# A helical minibinder for a Helicobacter DUF2018 family protein

The binder covers a mostly helical face of a DUF2018 family protein from Helicobacter. Nonpolar side chains run along this face, and beside them lies a loop bearing both charged and aromatic residues.

Target sequence: MSIDEKVDDELALEMSLEEMAMEVIDMLGVALYFAGAKKPHIEKLIELYSSQMDKFYELLPEDAAYGRDEMIEIIKSLKNDYPQFFHS

Starting binder, 67 residues in two helices: SMTLEEAQELLETLKRARNLVLDIIDELEEQGAEEFAQEAIALEQALDEKAQEVEELIERLKEEEAS

Predicted starting complex, target first:
């Protein structure tokens, strides 16, 4: 076994992690849409969501740490602060 | 090269991302968005598989770095 083989595995891991992070962001947008967000505002809501998330946690380069209560509270806060971005 | 501490932090990040996706699945199912819920389920499974790979990496790093 060689260290070169472990480094190659780590590089492939980093590339797949970037793809997974993008998929998580996409699915967050879908969840916001079905929670009532208007389509033209979803990218901005993702940015606002990420900004509130950063206040709780750090990542590599940002840590993602969510529980059910935290996502629910962030979405409620966004609806309260930016009601014009949601249907209702 | 990745250190043991970096791998442990990555594992925590993957587990937290998986928990977020589990919450996303629940929200999509509550809203009746089954096709998107199925996509989120596939993402959850991919995150879980990656976390298992990182757990194996962590065990190898512990044998090489910890006394």
């Amino acid at each position: 076994m060689s260290i070169d083989e472990k480094v190659d595995d780590e590089l492939a891991l980093e590339m797949s992690l970037e793809e997974m992070a993008m998929e998580v962001i996409d699915m967050l947008g879908v969840a916001l849409y079905f929670a009532g967000a208007k389509k033209p505002h979803i990218e901005k809501l993702i940015e606002l969501y990420s900004s509130q998330m950063d206040k709780f946690y750090e990542l590599l380069p940002e840590d993602a740490a969510y529980g059910r209560d935290e996502m629910i509270e962030i979405i409620k806060s966004l609806k309260n602060d930016y009601p014009q971005f949601f249907h209702s | 090269s990745m250190t043991l501490e970096e791998a442990q932090e990555l594992l925590e990040t993957l587990k937290r991302a998986r928990n977020l996706v589990l919450d996303i699945i629940d929200e999509l199912e509550e809203q009746g968005a089954e096709e998107f819920a199925q996509e989120a389920i596939a993402l959850e499974q991919a995150l879980d598989e990656k976390a298992q790979e990182v757990e194996e990496l962590i065990e190898r790093l512990k044998e090489e770095e910890a006394s």

All structures here, and all judgments of whether a mutation strengthens, weakens or preserves binding, are computed rather than measured. Each variant is made from and compared with the reference, the best design up to that point.

## Lys50→Ile

With Lys50→Ile, predicted binding is diminished. Lys50, on the binder's second helix, lies against target Leu13 and Met20 and hydrogen-bonds to target Ser16. The isoleucine variant has no reliable modelled placement, possibly because a short, branched hydrocarbon lacks lysine's reach and polar tip. The starting design remains the reference.

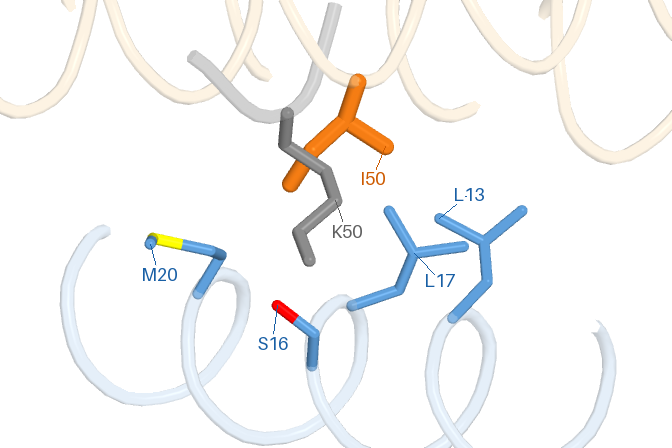
Lys50→Ile, with the old side chain in gray, the new one in orange, and target Leu13, Ser16, Leu17 and Met20 in blue. Dashes in these pictures mark polar contacts in a single prediction; the text counts only contacts that most of the models share.

## Ala40→Met

The Ala40→Met variant is predicted to bind far less tightly than the reference. Ala40, on the second helix, only grazes target Met27, and methionine there yields no convincing complex. A plausible reading is that this position has little room for a larger side chain. Alanine stays.

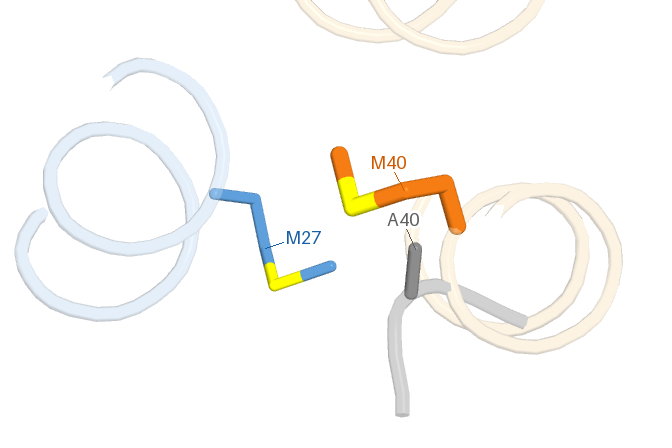
Ala40→Met beside target Met27.

## Leu47→Asp

For Leu47→Asp, the computed consequence is a large loss in complex formation. Leu47, on the second helix, rests against target Met20, whereas the aspartate variant cannot be placed with confidence. It probably trades a hydrophobic contact for a charge that is costly to withdraw from water. Leucine stays.

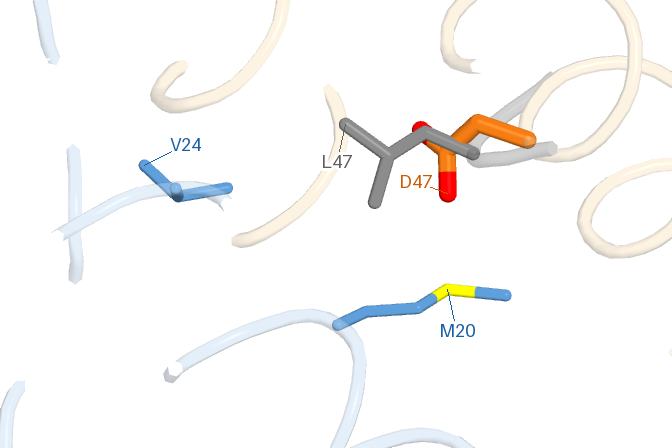
Leu47→Asp, overlaid on the reference pose, with target Met20 and Val24.

## Asp23→Gly

The binder is changed by Asp23→Gly, and predicted binding improves. Asp23, on the first helix, contacts target Arg68 and Met71, which glycine hardly reaches. Elsewhere, binder Leu20 gains contact with target Val24, and binder Glu39 with target Met27. Removing the side chain may let the helices settle differently on the target. This variant becomes the reference.

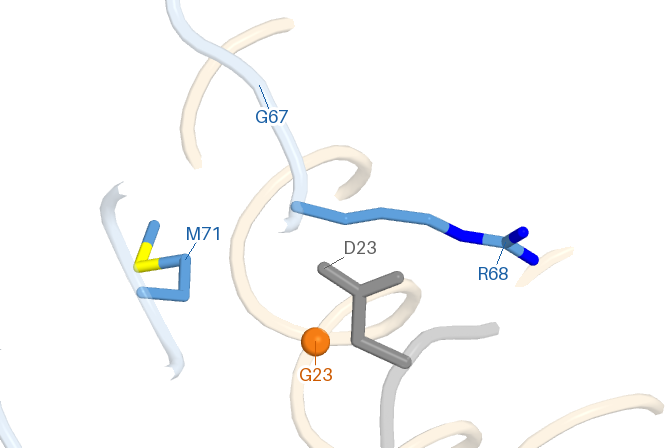
Asp23→Gly near target Gly67, Arg68 and Met71.

## Leu28→Asn

Versus the reference, Leu28→Asn is expected to bind far worse. Binder Leu28, late in the first helix, sits against target Val30, Ala31 and Phe34. No dependable bound arrangement emerges with asparagine, whose polar amide is presumably a poor match for these nonpolar side chains. The mutation is dropped.

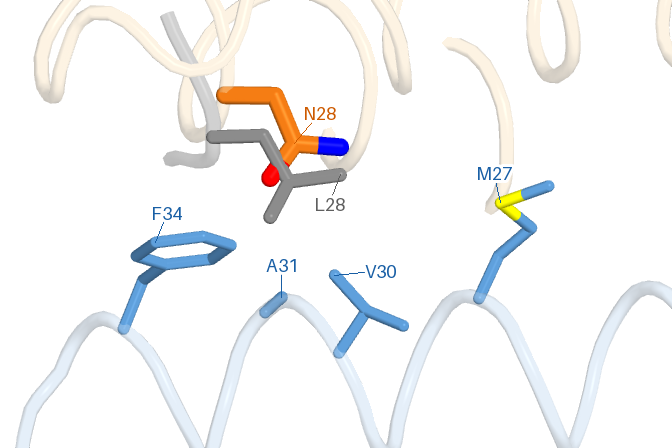
Leu28→Asn among target Met27, Val30, Ala31 and Phe34.

## Glu27→Phe

Carrying Glu27→Phe, the binder is predicted to bind more readily. The first-helix glutamate only brushes target Ala31, Ala35 and Ile75, while phenylalanine settles against target Ala31, Phe34, Ala35 and Met71. The small alanines likely leave a nonpolar hollow that suits a ring better than a carboxylate. Binder Lys50 also gains target Leu17, and binder Leu20 loses target Val24. The reference now carries Gly23 and Phe27.

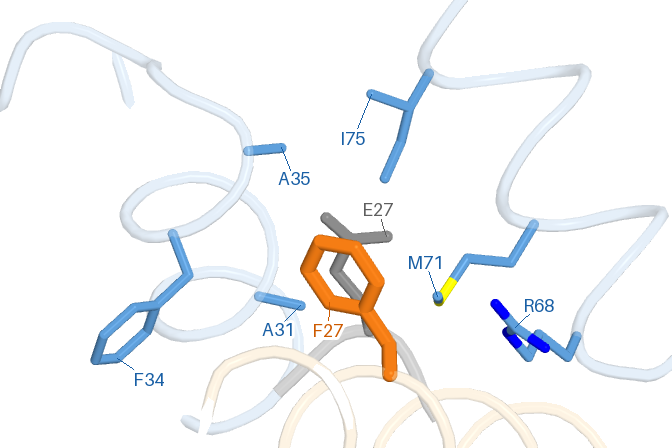
Glu27→Phe with target Ala31, Phe34, Ala35, Arg68, Met71 and Ile75.

## Lys50→Glu

With Lys50→Glu, predicted binding is essentially preserved. Glutamate keeps lysine's contacts with target Leu17 and Met20 but gives up target Leu13. Since charge reversal is tolerated and isoleucine is not, a flexible chain with a polar end may matter more than the sign of the charge. The reference keeps lysine.

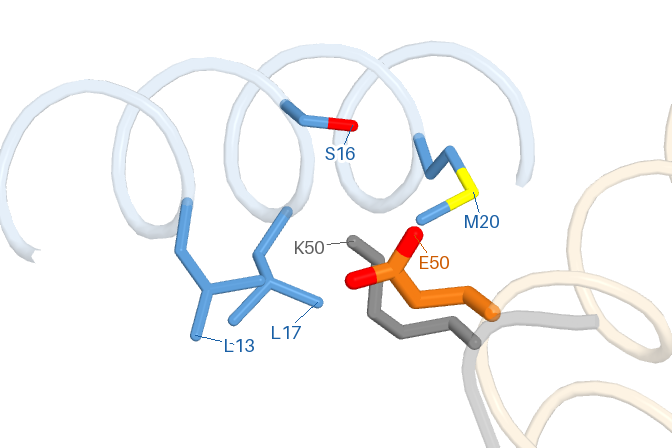
Lys50→Glu facing target Leu13, Ser16, Leu17 and Met20.

## Leu28→Ile

The Leu28→Ile variant is modelled as binding less tightly than the reference. Leucine reaches target Val30 and Phe34, but isoleucine reaches only Val30, and binder Lys50 also loses target Leu17. Hydrophobicity alone seems insufficient, as branching next to the backbone changes where the bulk lies. Leucine is retained.

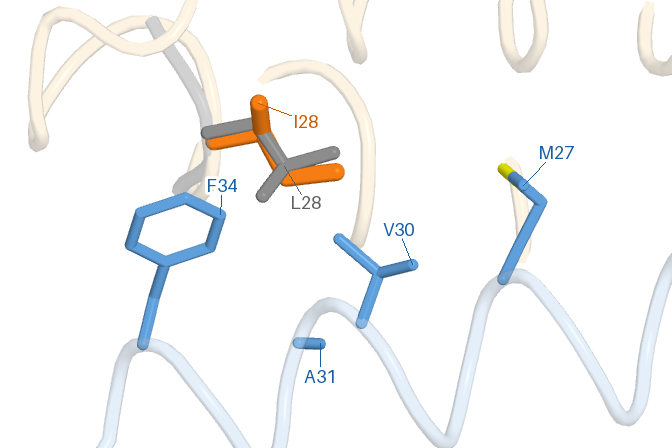
Leu28→Ile beside target Met27, Val30, Ala31 and Phe34.

## Asn19→Leu and Ala40→Val

For Asn19→Leu with Ala40→Val, the predicted consequence is a large loss of binding. On the first helix, Asn19 lies against target Tyr66, while leucine merely skims target Gly67. Val40 presses on target Met27 more than alanine does, and binder Lys50 gains a hydrogen bond to target Ser16, so added contacts need not mean improvement. Crowding at position 40 would agree with the methionine result, but this pair does not isolate it. Neither mutation is kept.

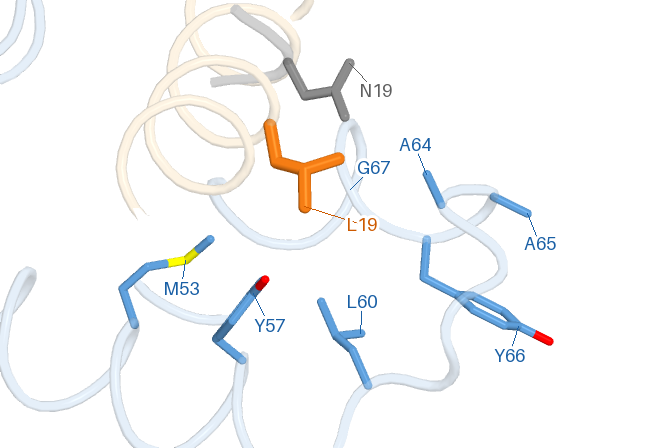
Asn19→Leu with nearby target residues, including Tyr57, Tyr66 and Gly67.

## Phe27→His and Ala46→Gly

The binder is changed by Phe27→His and Ala46→Gly, and computed binding is impaired. Histidine keeps target Ala31, Ala35 and Met71 and hydrogen-bonds to the Ala31 backbone, but loses target Phe34. Position 46, on the second helix, grazes target Met20 either way.

Elsewhere, binder Leu14 and Val54 gain target Leu17 and Leu13 respectively, and binder Glu64 forms a salt bridge with target Lys6. The more polar ring, glycine's weak helix propensity, or both may outweigh these additions. The reference is unchanged.

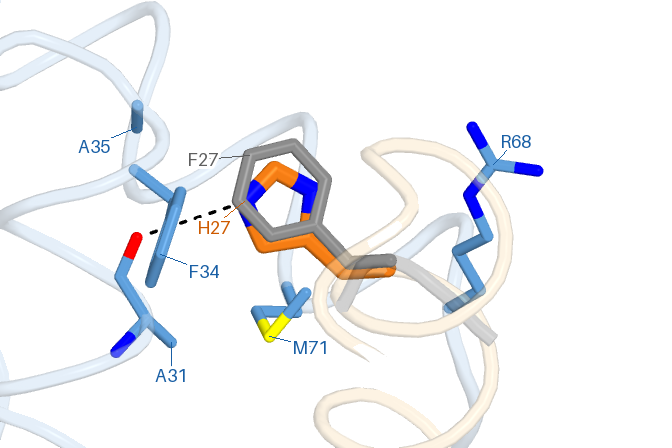
Phe27→His with target Ala31, Phe34, Ala35, Arg68 and Met71.

## Leu10→Ile and Gly23→Asp

Versus the reference, Leu10→Ile with Gly23→Asp is predicted to bind better. First-helix position 10 contacts target Leu17 with either side chain. Where Gly23 only brushes the loop region, aspartate lies against target Arg68 and Met71, forms a salt bridge with Arg68, and hydrogen-bonds to the backbone of target Asp69, Glu70 and Met71. These bonds may offset the nearby negative charges of Asp69 and Glu70.

Binder Met2 gains contacts with target Glu10 and Leu13, including a backbone hydrogen bond to Glu10. Binder Asp26 loses its packing against target Arg68, and binder Lys50 loses target Leu17.

In the starting design, Asp23 lacks these polar bonds and glycine is preferred, so its value may depend on its surroundings, which now include Phe27 and Ile10. Neither mutation can be credited alone, and both enter the reference.

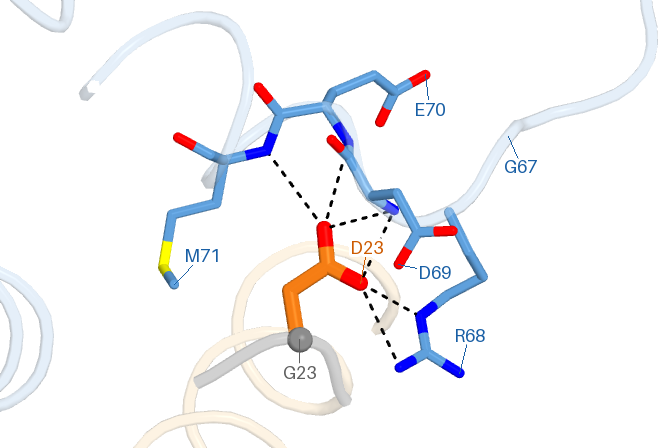
Gly23→Asp beside target Gly67, Arg68, Asp69, Glu70 and Met71.

## Leu22→Ala and Ile24→Trp

Carrying Leu22→Ala and Ile24→Trp, the binder is expected to bind far less readily. On the first helix, Leu22 meets target Arg68 through packing and a backbone hydrogen bond, and Ile24 nestles among target Met27, Leu28, Ala31 and Met71. The variant has no trustworthy placement. Tryptophan may overfill that enclosed site, although shortening Leu22 could also contribute. Both mutations are dropped.

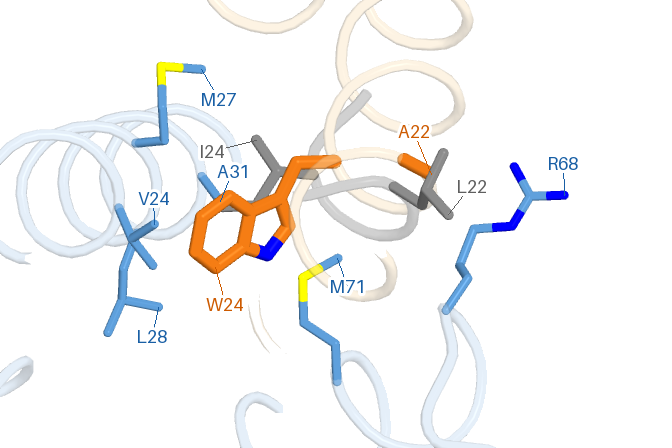
Ile24→Trp and Leu22→Ala with target Val24, Met27, Leu28, Ala31, Arg68 and Met71.

## Asn19→Leu

With Asn19→Leu alone, predicted binding is about the same. Asn19 contacts target Arg68 in this reference; leucine keeps that contact and adds target Tyr66, while binder Met2 loses its packing against target Glu10. This tolerance points toward Ala40→Val as the liability in the earlier pair, though the reference has since changed. Asparagine stays.

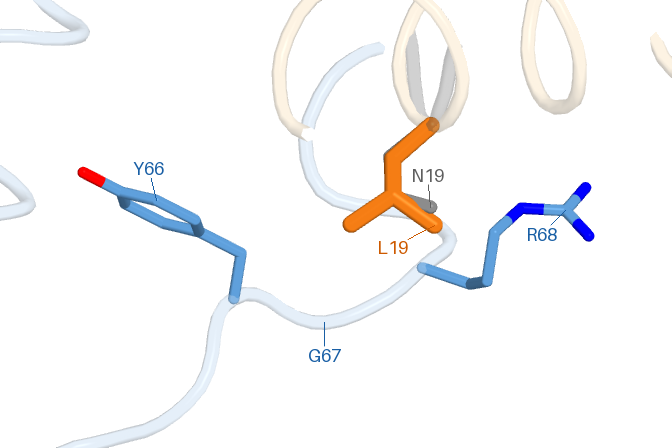
Asn19→Leu near target Tyr66, Gly67 and Arg68.

## Arg16→Met

The Arg16→Met variant is predicted to bind about as tightly as the reference. Arg16, on the first helix, lies against target Tyr57, and methionine touches both Tyr57 and target Tyr66. A long side chain seems to serve here with or without a charge. Arginine stays.

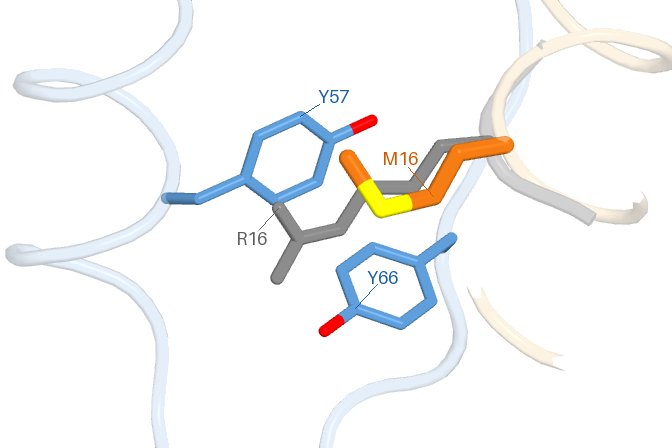
Arg16→Met with target Tyr57 and Tyr66.

## Arg16→Ala and Asp23→Ile

For Arg16→Ala with Asp23→Ile, the computed consequence is a large loss of binding. Alanine gives up target Tyr57 and finds no lasting partner. Isoleucine touches target Tyr66, Gly67, Arg68 and Met71 but cannot make aspartate's salt bridge or hydrogen bonds. Binder Leu20 loses target Met71, and binder Leu22 loses target Arg68, which binder Asp26 now contacts. The missing polar bonds are a plausible cause, but the two mutations' effects are not separated. Neither is kept.

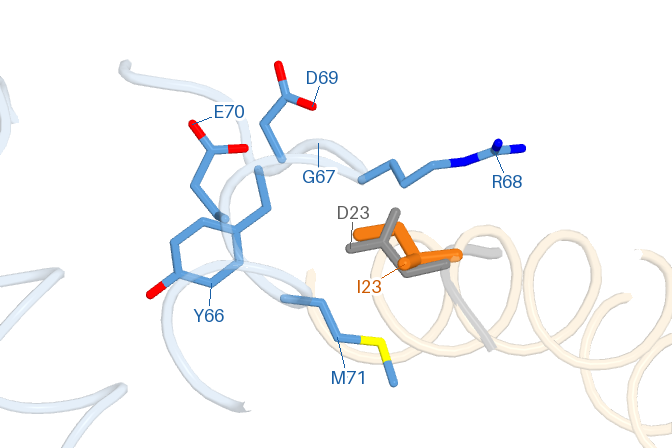
Asp23→Ile along target residues Tyr66 through Met71.

## Leu28→Asp

The binder is changed by Leu28→Asp, and predicted binding is severely impaired. Leucine covers target Val30 and Phe34, whereas aspartate gives no credible complex. As with asparagine, a short polar group probably mismatches this hydrophobic patch. Leucine stays.

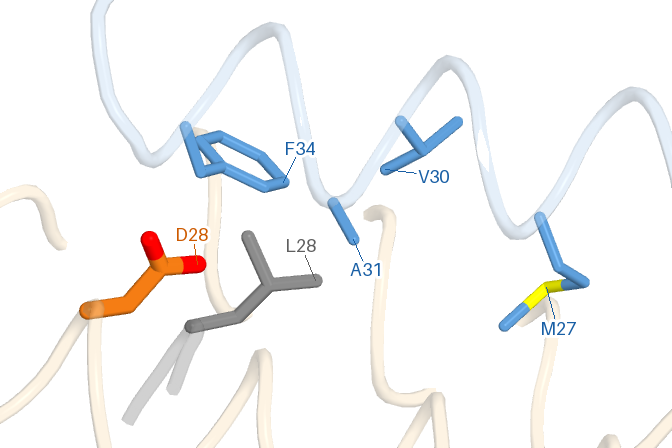
Leu28→Asp facing target Met27, Val30, Ala31 and Phe34.

## The resulting design and the target's preferences

The best design overall is the Leu10→Ile and Gly23→Asp variant. It differs from the start only by Leu10→Ile and Glu27→Phe, yet is predicted to bind far better, with a confidently modelled interface.

Final sequence: SMTLEEAQEILETLKRARNLVLDIIDFLEEQGAEEFAQEAIALEQALDEKAQEVEELIERLKEEEAS

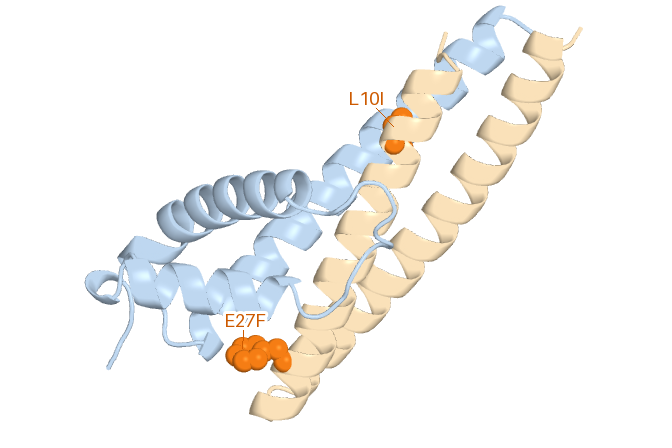
The whole final complex, with the target in pale blue, the binder in pale orange, and side chains that differ from the start as orange spheres.

The predictions favor a closely fitted hydrophobic face. Binder Ile24, Phe27 and Leu28 cover the patch around target Val30, Ala31, Phe34 and Met71, with a nonpolar ring preferred at 27 and leucine's particular shape at 28. Binder Leu47 extends that face to target Met20. Beside it, in the final setting, binder Asp23 supplies a carboxylate for target Arg68 and the adjoining backbone.

Binder position 40 appears best kept small, and position 50 flexible and polar-tipped. Positions 16 and 19 accept methionine and leucine respectively, without predicted gain. The predictions disfavor short polar side chains at 28 and 47, isoleucine at 28 or 50, and bulk at 40. On the weaker evidence of paired mutations, they also disfavor isoleucine at 23, tryptophan at 24 and histidine at 27.